# Editing a minibinder against a hemerythrin-like protein

The target is a hemerythrin-like domain-containing protein from Rhodospirillales.

Target sequence: MTRQEGPRTSQAGIDAEHRIQVELILALEQGLAMGRDHEDLKALLRQLVDYTDVHFMSEQMLMRLYSYPALAEHEAAHDKLMEQARRIEADFCSEEPSGVSSELLILKQWLLDHIRSDDYAFHSHLSSV

Starting binder: MRRFRRRRRRKYSPKAIRLFTKHMESILEEALEKAKKKSPEAVKKVLDVKKEAKDFIKEDLLN

Here is the predicted structure of the unmutated complex.
């Protein structure tokens, strides 16, 4: 099919990265609910922050590569999300988990909302290039 | 300034770095093939993004 010449590898890669992000978010949430020990939760949170950061970087490079019109808006959203994620991680390392759980819920909601928005808007852009 | 504060002490997980590297290599290879058929400016844009990705990987691996 001639349409296979579009950026199908880029779409599949972004979809795969979102799946891993969601898996990490769910693992962290489940660990909190099950009362996993602090060190396990720290490791999960670190993995989530690391993966989110590199995912955002790859997404921004891809958006630049394909001239995504809302790149600047996405970069700003990514910066805010990373700032909050790193703040929560730092708080988690130095404070009791109960003081961080409400911040984690907010971060989870923001990340999931961002992922859903990206799936809709950027995927549409990639289909039209 | 902000980049140094956030990045300097961070060791990214090997899994995250490997996924980024493999994904970007695949994306850039696809984009380069298409750009060669379009224009030298399109090729230059792909090479600029490729350098950005390599710089990001090098900074994380060396730090």
């Amino acid at each position: 099919m001639t349409r296979q010449e579009g950026p199908r590898t880029s779409q599949a890669g972004i979809d795969a990265e979102h799946r891993i992000q969601v898996e990490l978010i769910l693992a962290l949430e489940q660990g909190l609910a099950m009362g996993r020990d602090h060190e396990d939760l720290k490791a999960l949170l670190r993995q989530l922050v690391d993966y989110t950061d590199v995912h955002f970087m790859s997404e921004q490079m891809l958006m630049r590569l394909y001239s995504y019109p809302a790149l600047a808006e996405h970069e700003a959203a990514h910066d805010k999300l990373m700032e909050q994620a790193r703040r929560i991680e730092a708080d988690f390392c130095s404070e009791e988990p109960s003081g961080v759980s409400s911040e984690l819920l907010i971060l989870k909601q923001w990340l999931l909302d961002h992922i859903r928005s990206d799936d809709y808007a950027f995927h549409s852009h990639l289909s039209s290039v | 300034m902000r980049r140094f504060r956030r990045r300097r002490r961070r060791k990214y997980s090997p899994k995250a770095i490997r996924l980024f590297t493999k994904h970007m290599e695949s994306i850039l290879e696809e984009a380069l093939e298409k750009a060669k058929k379009k224009s030298p400016e399109a090729v230059k844009k792909v090479l600029d993004v490729k350098k950005e990705a390599k710089d990001f990987i090098k900074e994380d691996l060396l730090n």

All structures here are computed, and every verdict on binding is a prediction drawn from them rather than a measurement.

## Round 1

R6->K/L19->Q is predicted to be strongly unfavorable for binding. Binder loop position 6 loses a glancing contact with target M82. In helix 1, Q19 keeps leucine's contact with target Y51, but binder A16 leaves target Y51 and V54. These modest changes do not readily explain so large a loss.

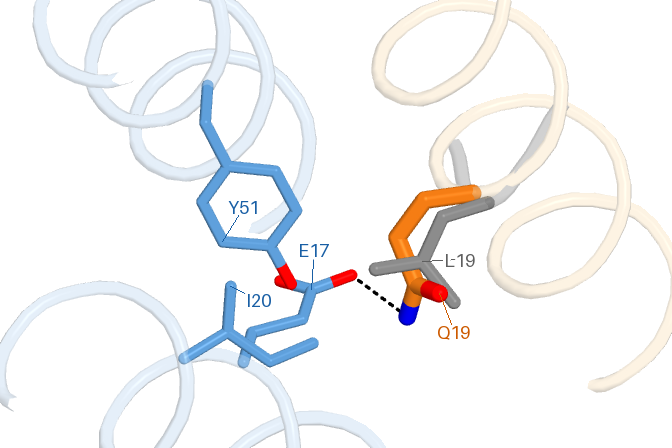
L19->Q beside target E17, I20 and Y51, with the old side chain gray, the new one orange and target residues blue. These views use one predicted model apiece and draw its polar contacts as dashes; a bond that most other predictions lack is treated as absent in the text.

## Round 2

Introduced into the current lead, K11->L/F20->S produces a large predicted loss in binding. The variant cannot be placed reliably on the target. Binder K11 had hydrogen-bonded to target R46 through the backbone, while F20 lay against target V54, M57, S58 and M61. Small, polar serine probably cannot cover that largely hydrophobic patch.

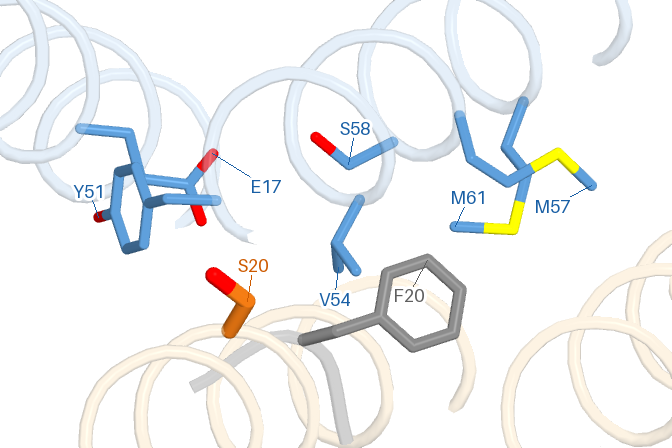
F20->S with target V54, M57, S58 and M61.

## Round 3

With E52->L/A53->R, binding is expected to fall far below that of the current lead. No dependable complex emerges. Both original helix 2 residues touched target M61, and E52 formed a salt bridge with target R64. Leucine cannot make that bridge, and arginine may be repelled by the same target charge.

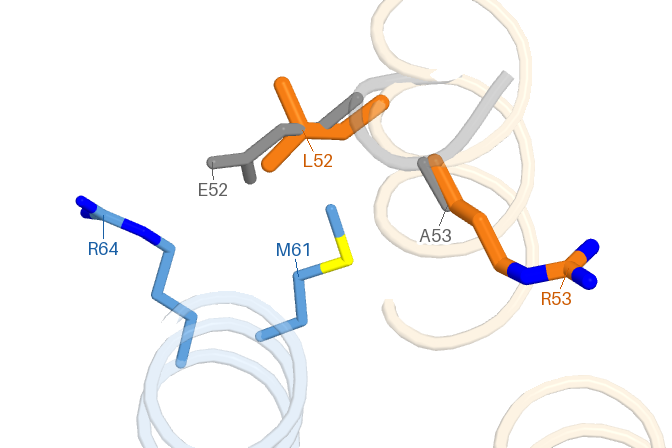
E52->L/A53->R with target M61 and R64.

## Round 4

The short version for R10->L/Y12->F/L19->Q/I27->L: much worse predicted binding. The binder shifts, giving up R10's salt bridges to target D50 and E89 and Y12's hydrogen bond to target D53. Q19 leaves target Y51, and L27 keeps target L62 but not S10. The lost polar contacts are plausible causes, though no edit is isolated.

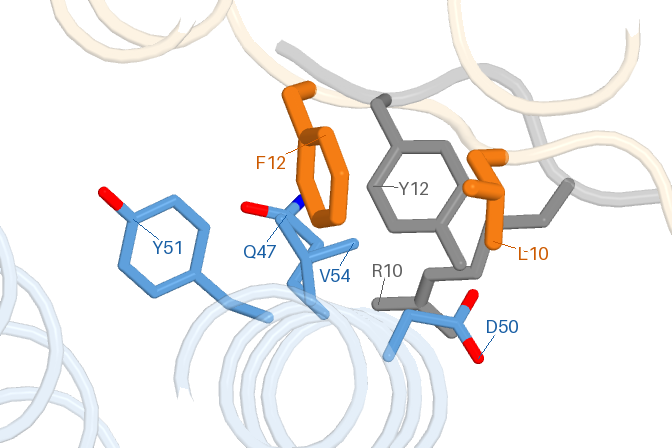
R10->L/Y12->F with target Q47, D50, Y51 and V54, the old binder laid onto the new pose.

## Round 5

Here is the call for E30->Q/A31->L/K34->R/E52->M: predicted binding is sharply down. The binder's placement becomes uncertain. Its E30 and K34 had hydrogen-bonded to the target's N-terminal stretch, and A31 had touched target L65. Methionine also removes the charge that paired with target R64, so several causes are possible.

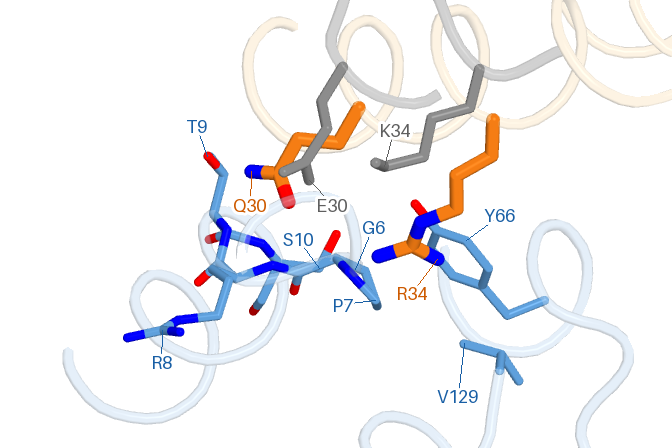
E30->Q/K34->R with target G6, P7, R8, T9 and S10, the variant laid onto the earlier pose.

## Round 6

On this prediction, A31->E/E52->D would make binding about the same. Binder E31 stays against target L65 and adds a hydrogen bond to target Y66. The shorter D52 loses target M61 but keeps the bridge to R64, suggesting that charge matters more than length here. Neither edit is retained.

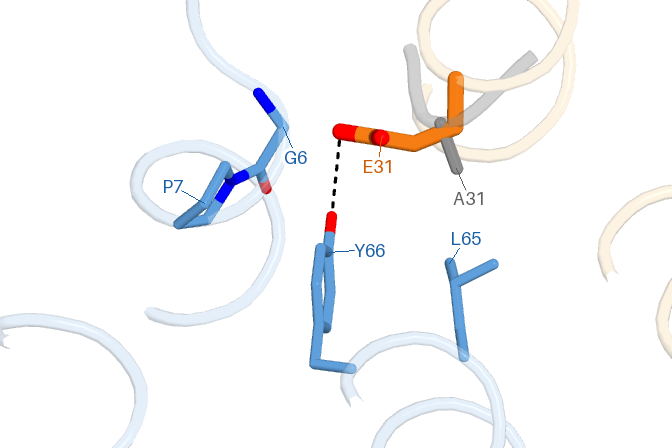
A31->E with target L65 and Y66.

## Round 7

R10->H/F20->L is predicted to be highly unfavorable for binding. The model finds no trustworthy arrangement. Histidine, shorter and mostly uncharged, is probably a poor substitute for arginine beside target D50 and E89. Leucine remains hydrophobic but may cover less of target V54 and M61 than phenylalanine does.

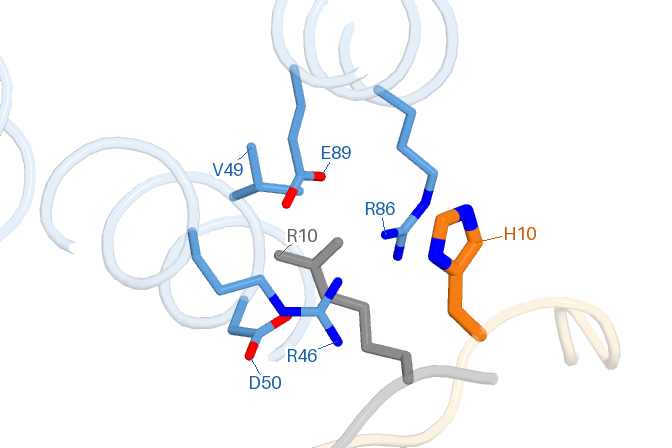
R10->H with target R46, D50 and E89.

## Round 8

Introduced into the current lead, R3->W/I27->V produces a predicted gain in binding. Binder loop position 3, previously free, now lies against target R64 and L65, with a backbone hydrogen bond to R64. The smaller V27 keeps target L62 and releases S10. Tryptophan's broad ring may supply the gain, although this is not tested separately. Both edits carry forward.

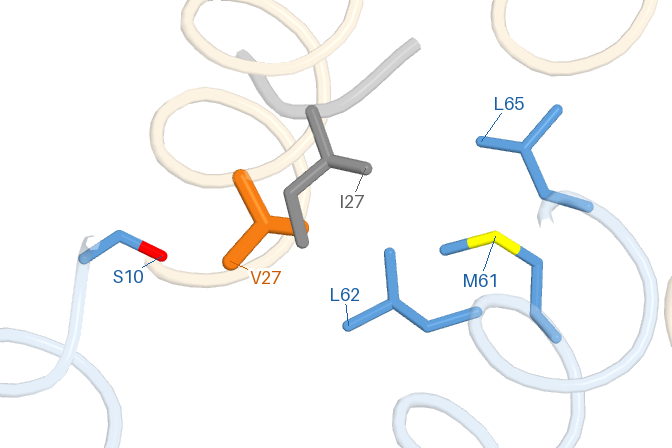
I27->V with target S10, M61, L62 and L65.

## Round 9

With L19->Q/D60->V, binding is expected to increase relative to the current lead. Binder Q19 touches target E17 as well as Y51, while helix 2 position 60 remains out of contact. Binder R7 gains a salt bridge to target D53, and W3 moves to target M57. Since Q19 also appears in two losing variants, its value may depend on context, or V60 may act indirectly. Both edits are kept.

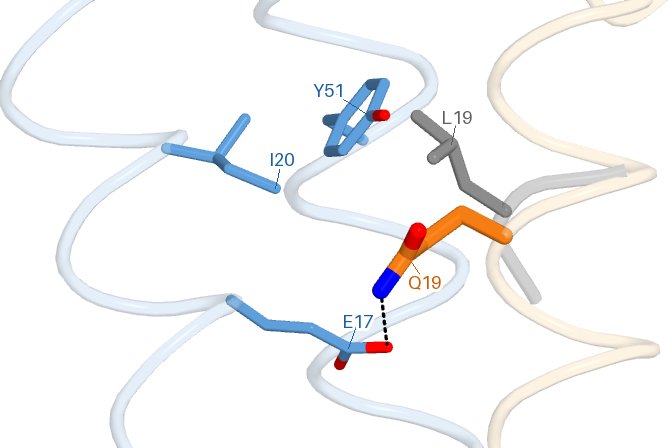
L19->Q with target E17, I20 and Y51.

## Round 10

The short version for F4->W/R6->K: binding is expected to be worse. Neither loop position held the target before, and W4 now only grazes target M61. Binder R7 loses some contact with target D53, and binder V49 leaves target M61, so the cost may be indirect.

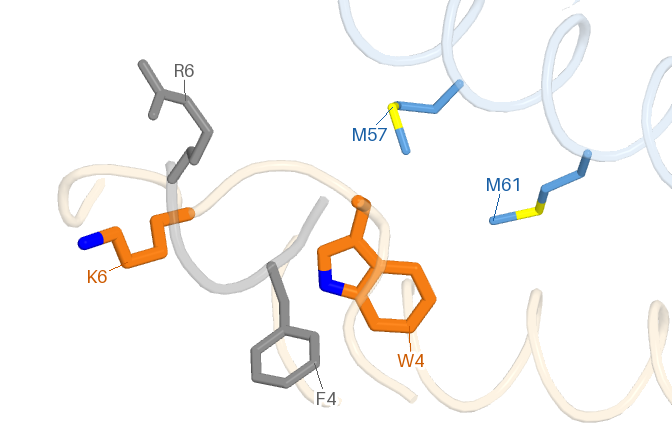
F4->W/R6->K with target M57 and M61, the old binder laid onto the new pose.

## Round 11

Here is the call for Q19->I/M24->N/E52->I/A53->L: predicted binding is far down. Binder I19 only brushes target E17 and Y51. N24 stays against target M61 but trades packing at S58 for a hydrogen bond. Positions 52 and 53 both disengage, and the bridge to target R64 disappears, as it must with any uncharged residue at 52.

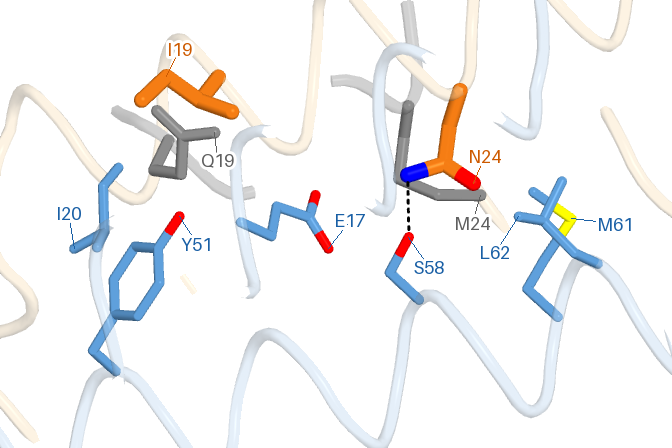
Q19->I/M24->N with target E17, Y51, S58 and M61.

## Round 12

On this prediction, W3->Y/R10->H would make binding much weaker. Binder Y3 loses tryptophan's contact with target M57. H10 hydrogen-bonds to target R46, D50 and R86 but forfeits the salt bridges to D50 and E89. Arginine's charge thus seems valuable even with the positive target R46 nearby.

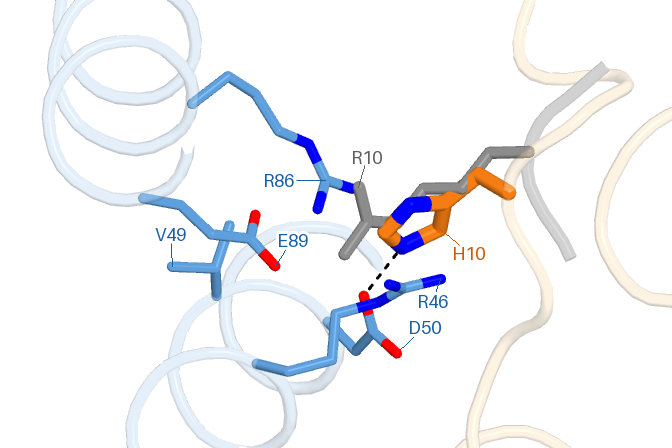
R10->H with target R46, D50, R86 and E89.

## Round 13

H23->N/E52->V is predicted to be very unfavorable for binding. No binding geometry is well supported. Binder H23 had rested against target G13 and E17, which the smaller asparagine may cover less well. Valine cannot pair with target R64, so either edit could be responsible.

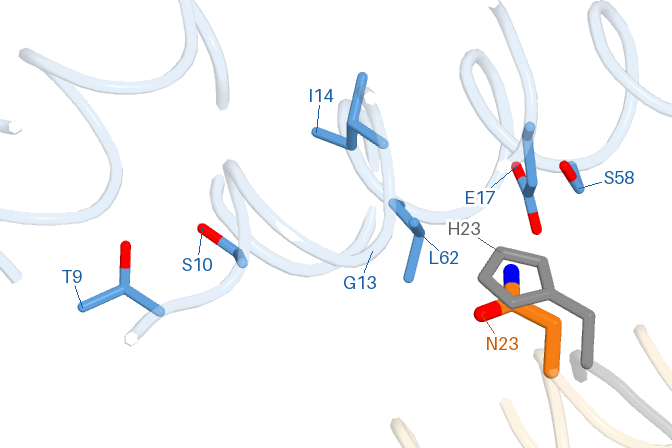
H23->N with target G13, I14 and E17.

## Round 14

Introduced into the current lead, A16->L/R18->K/H23->F/K45->R produces a gain in predicted binding. Binder L16 adds target V54 to its contacts with D50 and Y51. F23 keeps target G13 and E17 and also reaches I14, S58 and L62. K18 stays out of contact, while R45 holds target L65 but loses the hydrogen bond to S67. Binder E30 also engages target P7, R8 and T9. Fuller hydrophobic packing along helix 1 is a reasonable explanation, and all four edits carry forward.

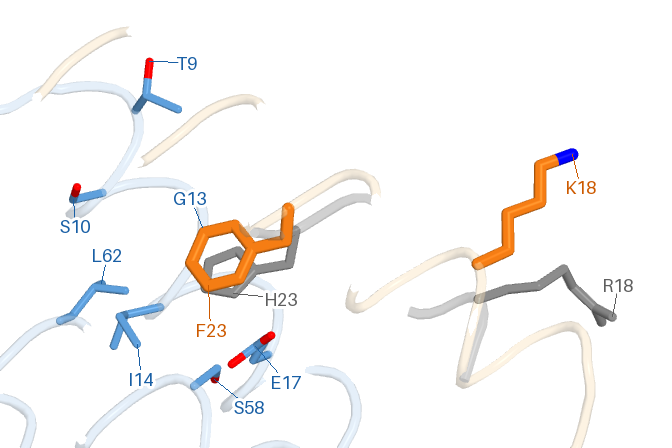
R18->K/H23->F with target G13, I14, E17, S58 and L62.

## Round 15

With K11->Q/A31->L/A53->L/L61->T, binding is expected to drop well below that of the current lead. Binder Q11 preserves the backbone bond to target R46, L31 reaches target Y66 as well as L65, and L53 meets target M61. T61 loses a faint contact with target V54. Binder E30, however, lets go of target P7, R8 and T9, which may outweigh the added packing.

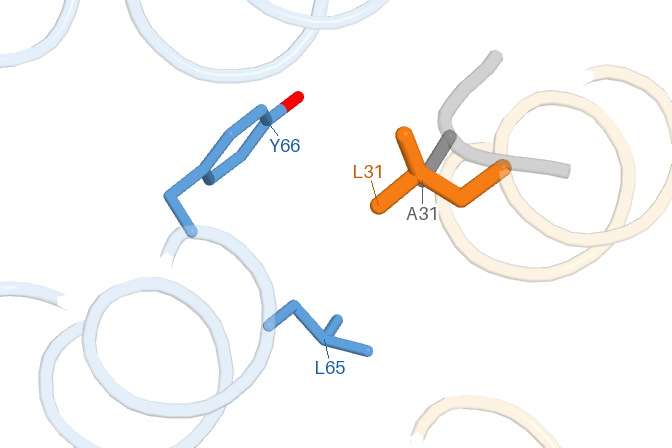
A31->L with target L65 and Y66.

## Round 16

The short version for L16->V/F20->M: binding is predicted to be weaker. Binder V16 retains target V54 but no longer reaches D50 or Y51, and M20 loses target M61. The shorter branch and the missing ring probably leave this surface less well filled.

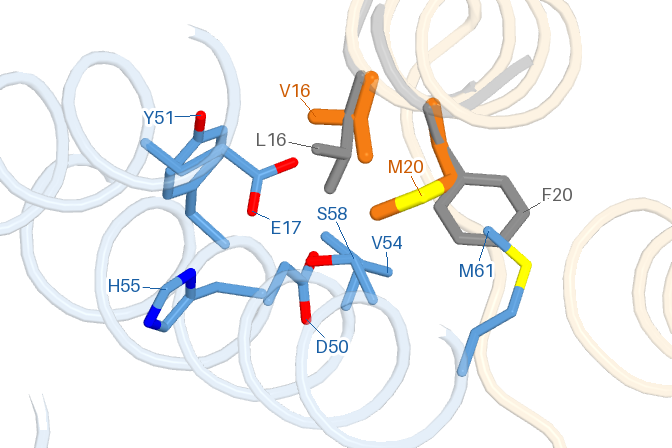
L16->V/F20->M with target D50, Y51, V54, S58 and M61.

## Round 17

Here is the call for E30->D/A53->G: predicted binding is down. Binder E30 had hydrogen-bonded to the backbone of target R8, T9 and S10 and to the S10 side chain, whereas D30 merely touches target G6. Aspartate keeps the charge but apparently lacks the reach. G53 loses a light contact with target M61 and may also loosen helix 2.

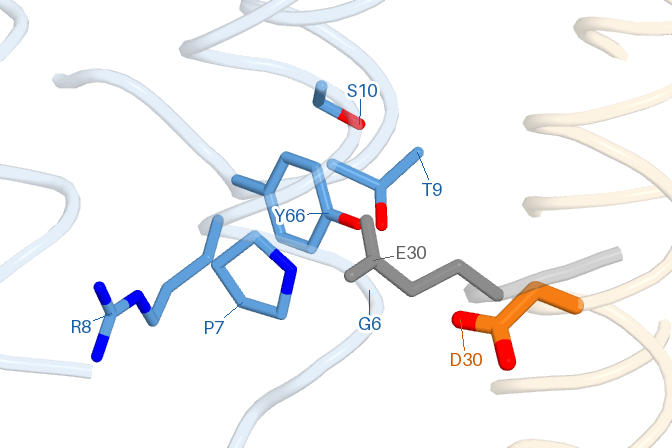
E30->D with target G6, P7, R8, T9 and S10.

## Round 18

On this prediction, A53->V/K58->E would leave binding essentially unchanged. Binder V53 meets target M61 more fully than alanine does, but binder F20 loses that same residue, a possible trade-off. Position 58 stays out of contact with either charge. Neither edit is kept.

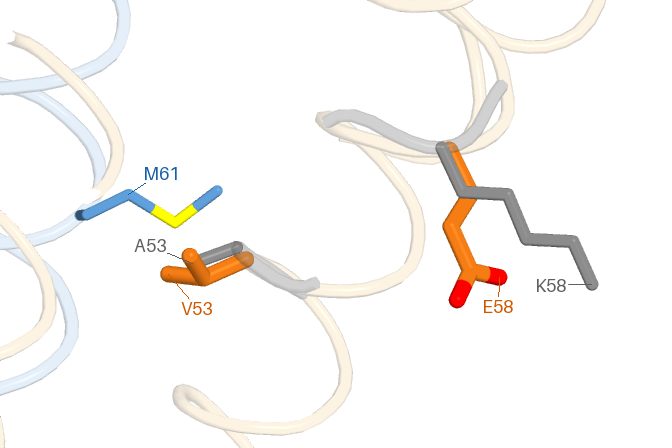
A53->V/K58->E with target M61.

## The resulting design

The best design is the lead from round 14, carrying R3->W/A16->L/R18->K/L19->Q/H23->F/I27->V/K45->R/D60->V. Its modelled interface is confident, and it is predicted to bind far better than the starting design.

Final binder: MRWFRRRRRRKYSPKLIKQFTKFMESVLEEALEKAKKKSPEAVKRVLDVKKEAKDFIKEVLLN

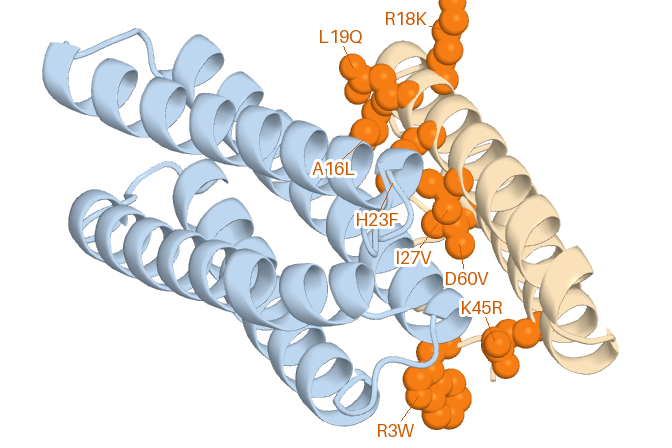
The final complex, with the target pale blue, the binder pale orange and side chains that differ from the start as orange spheres.

## What the target wants

The predictions favor a hydrophobic face on binder helix 1, with leucine at 16, phenylalanine at 20 and 23, methionine at 24 and valine at 27. Together these cover target I14, Y51, V54, S58, M61 and L62. Helix 2 extends the face through V46, V49 and F56, against target M57, M61 and L65. Binder W3, Q19 and V60 arrive with predicted gains but hold no steady contacts in the final complex, so their roles remain uncertain.

Around this face, the predictions favor arginine at binder position 10 for target D50 and E89, glutamate at 30 for the backbone of target R8 to S10, and an acid at 52 for target R64. Binder Y12 adds a hydrogen bond to target D53.

They argue against removing the charge at 10 or 52, shortening the side chains at 16 or 30, giving up the ring at 20, or putting anything larger than valine at 53. Because every round combines edits, these preferences are inferences, best supported where different substitutions point the same way.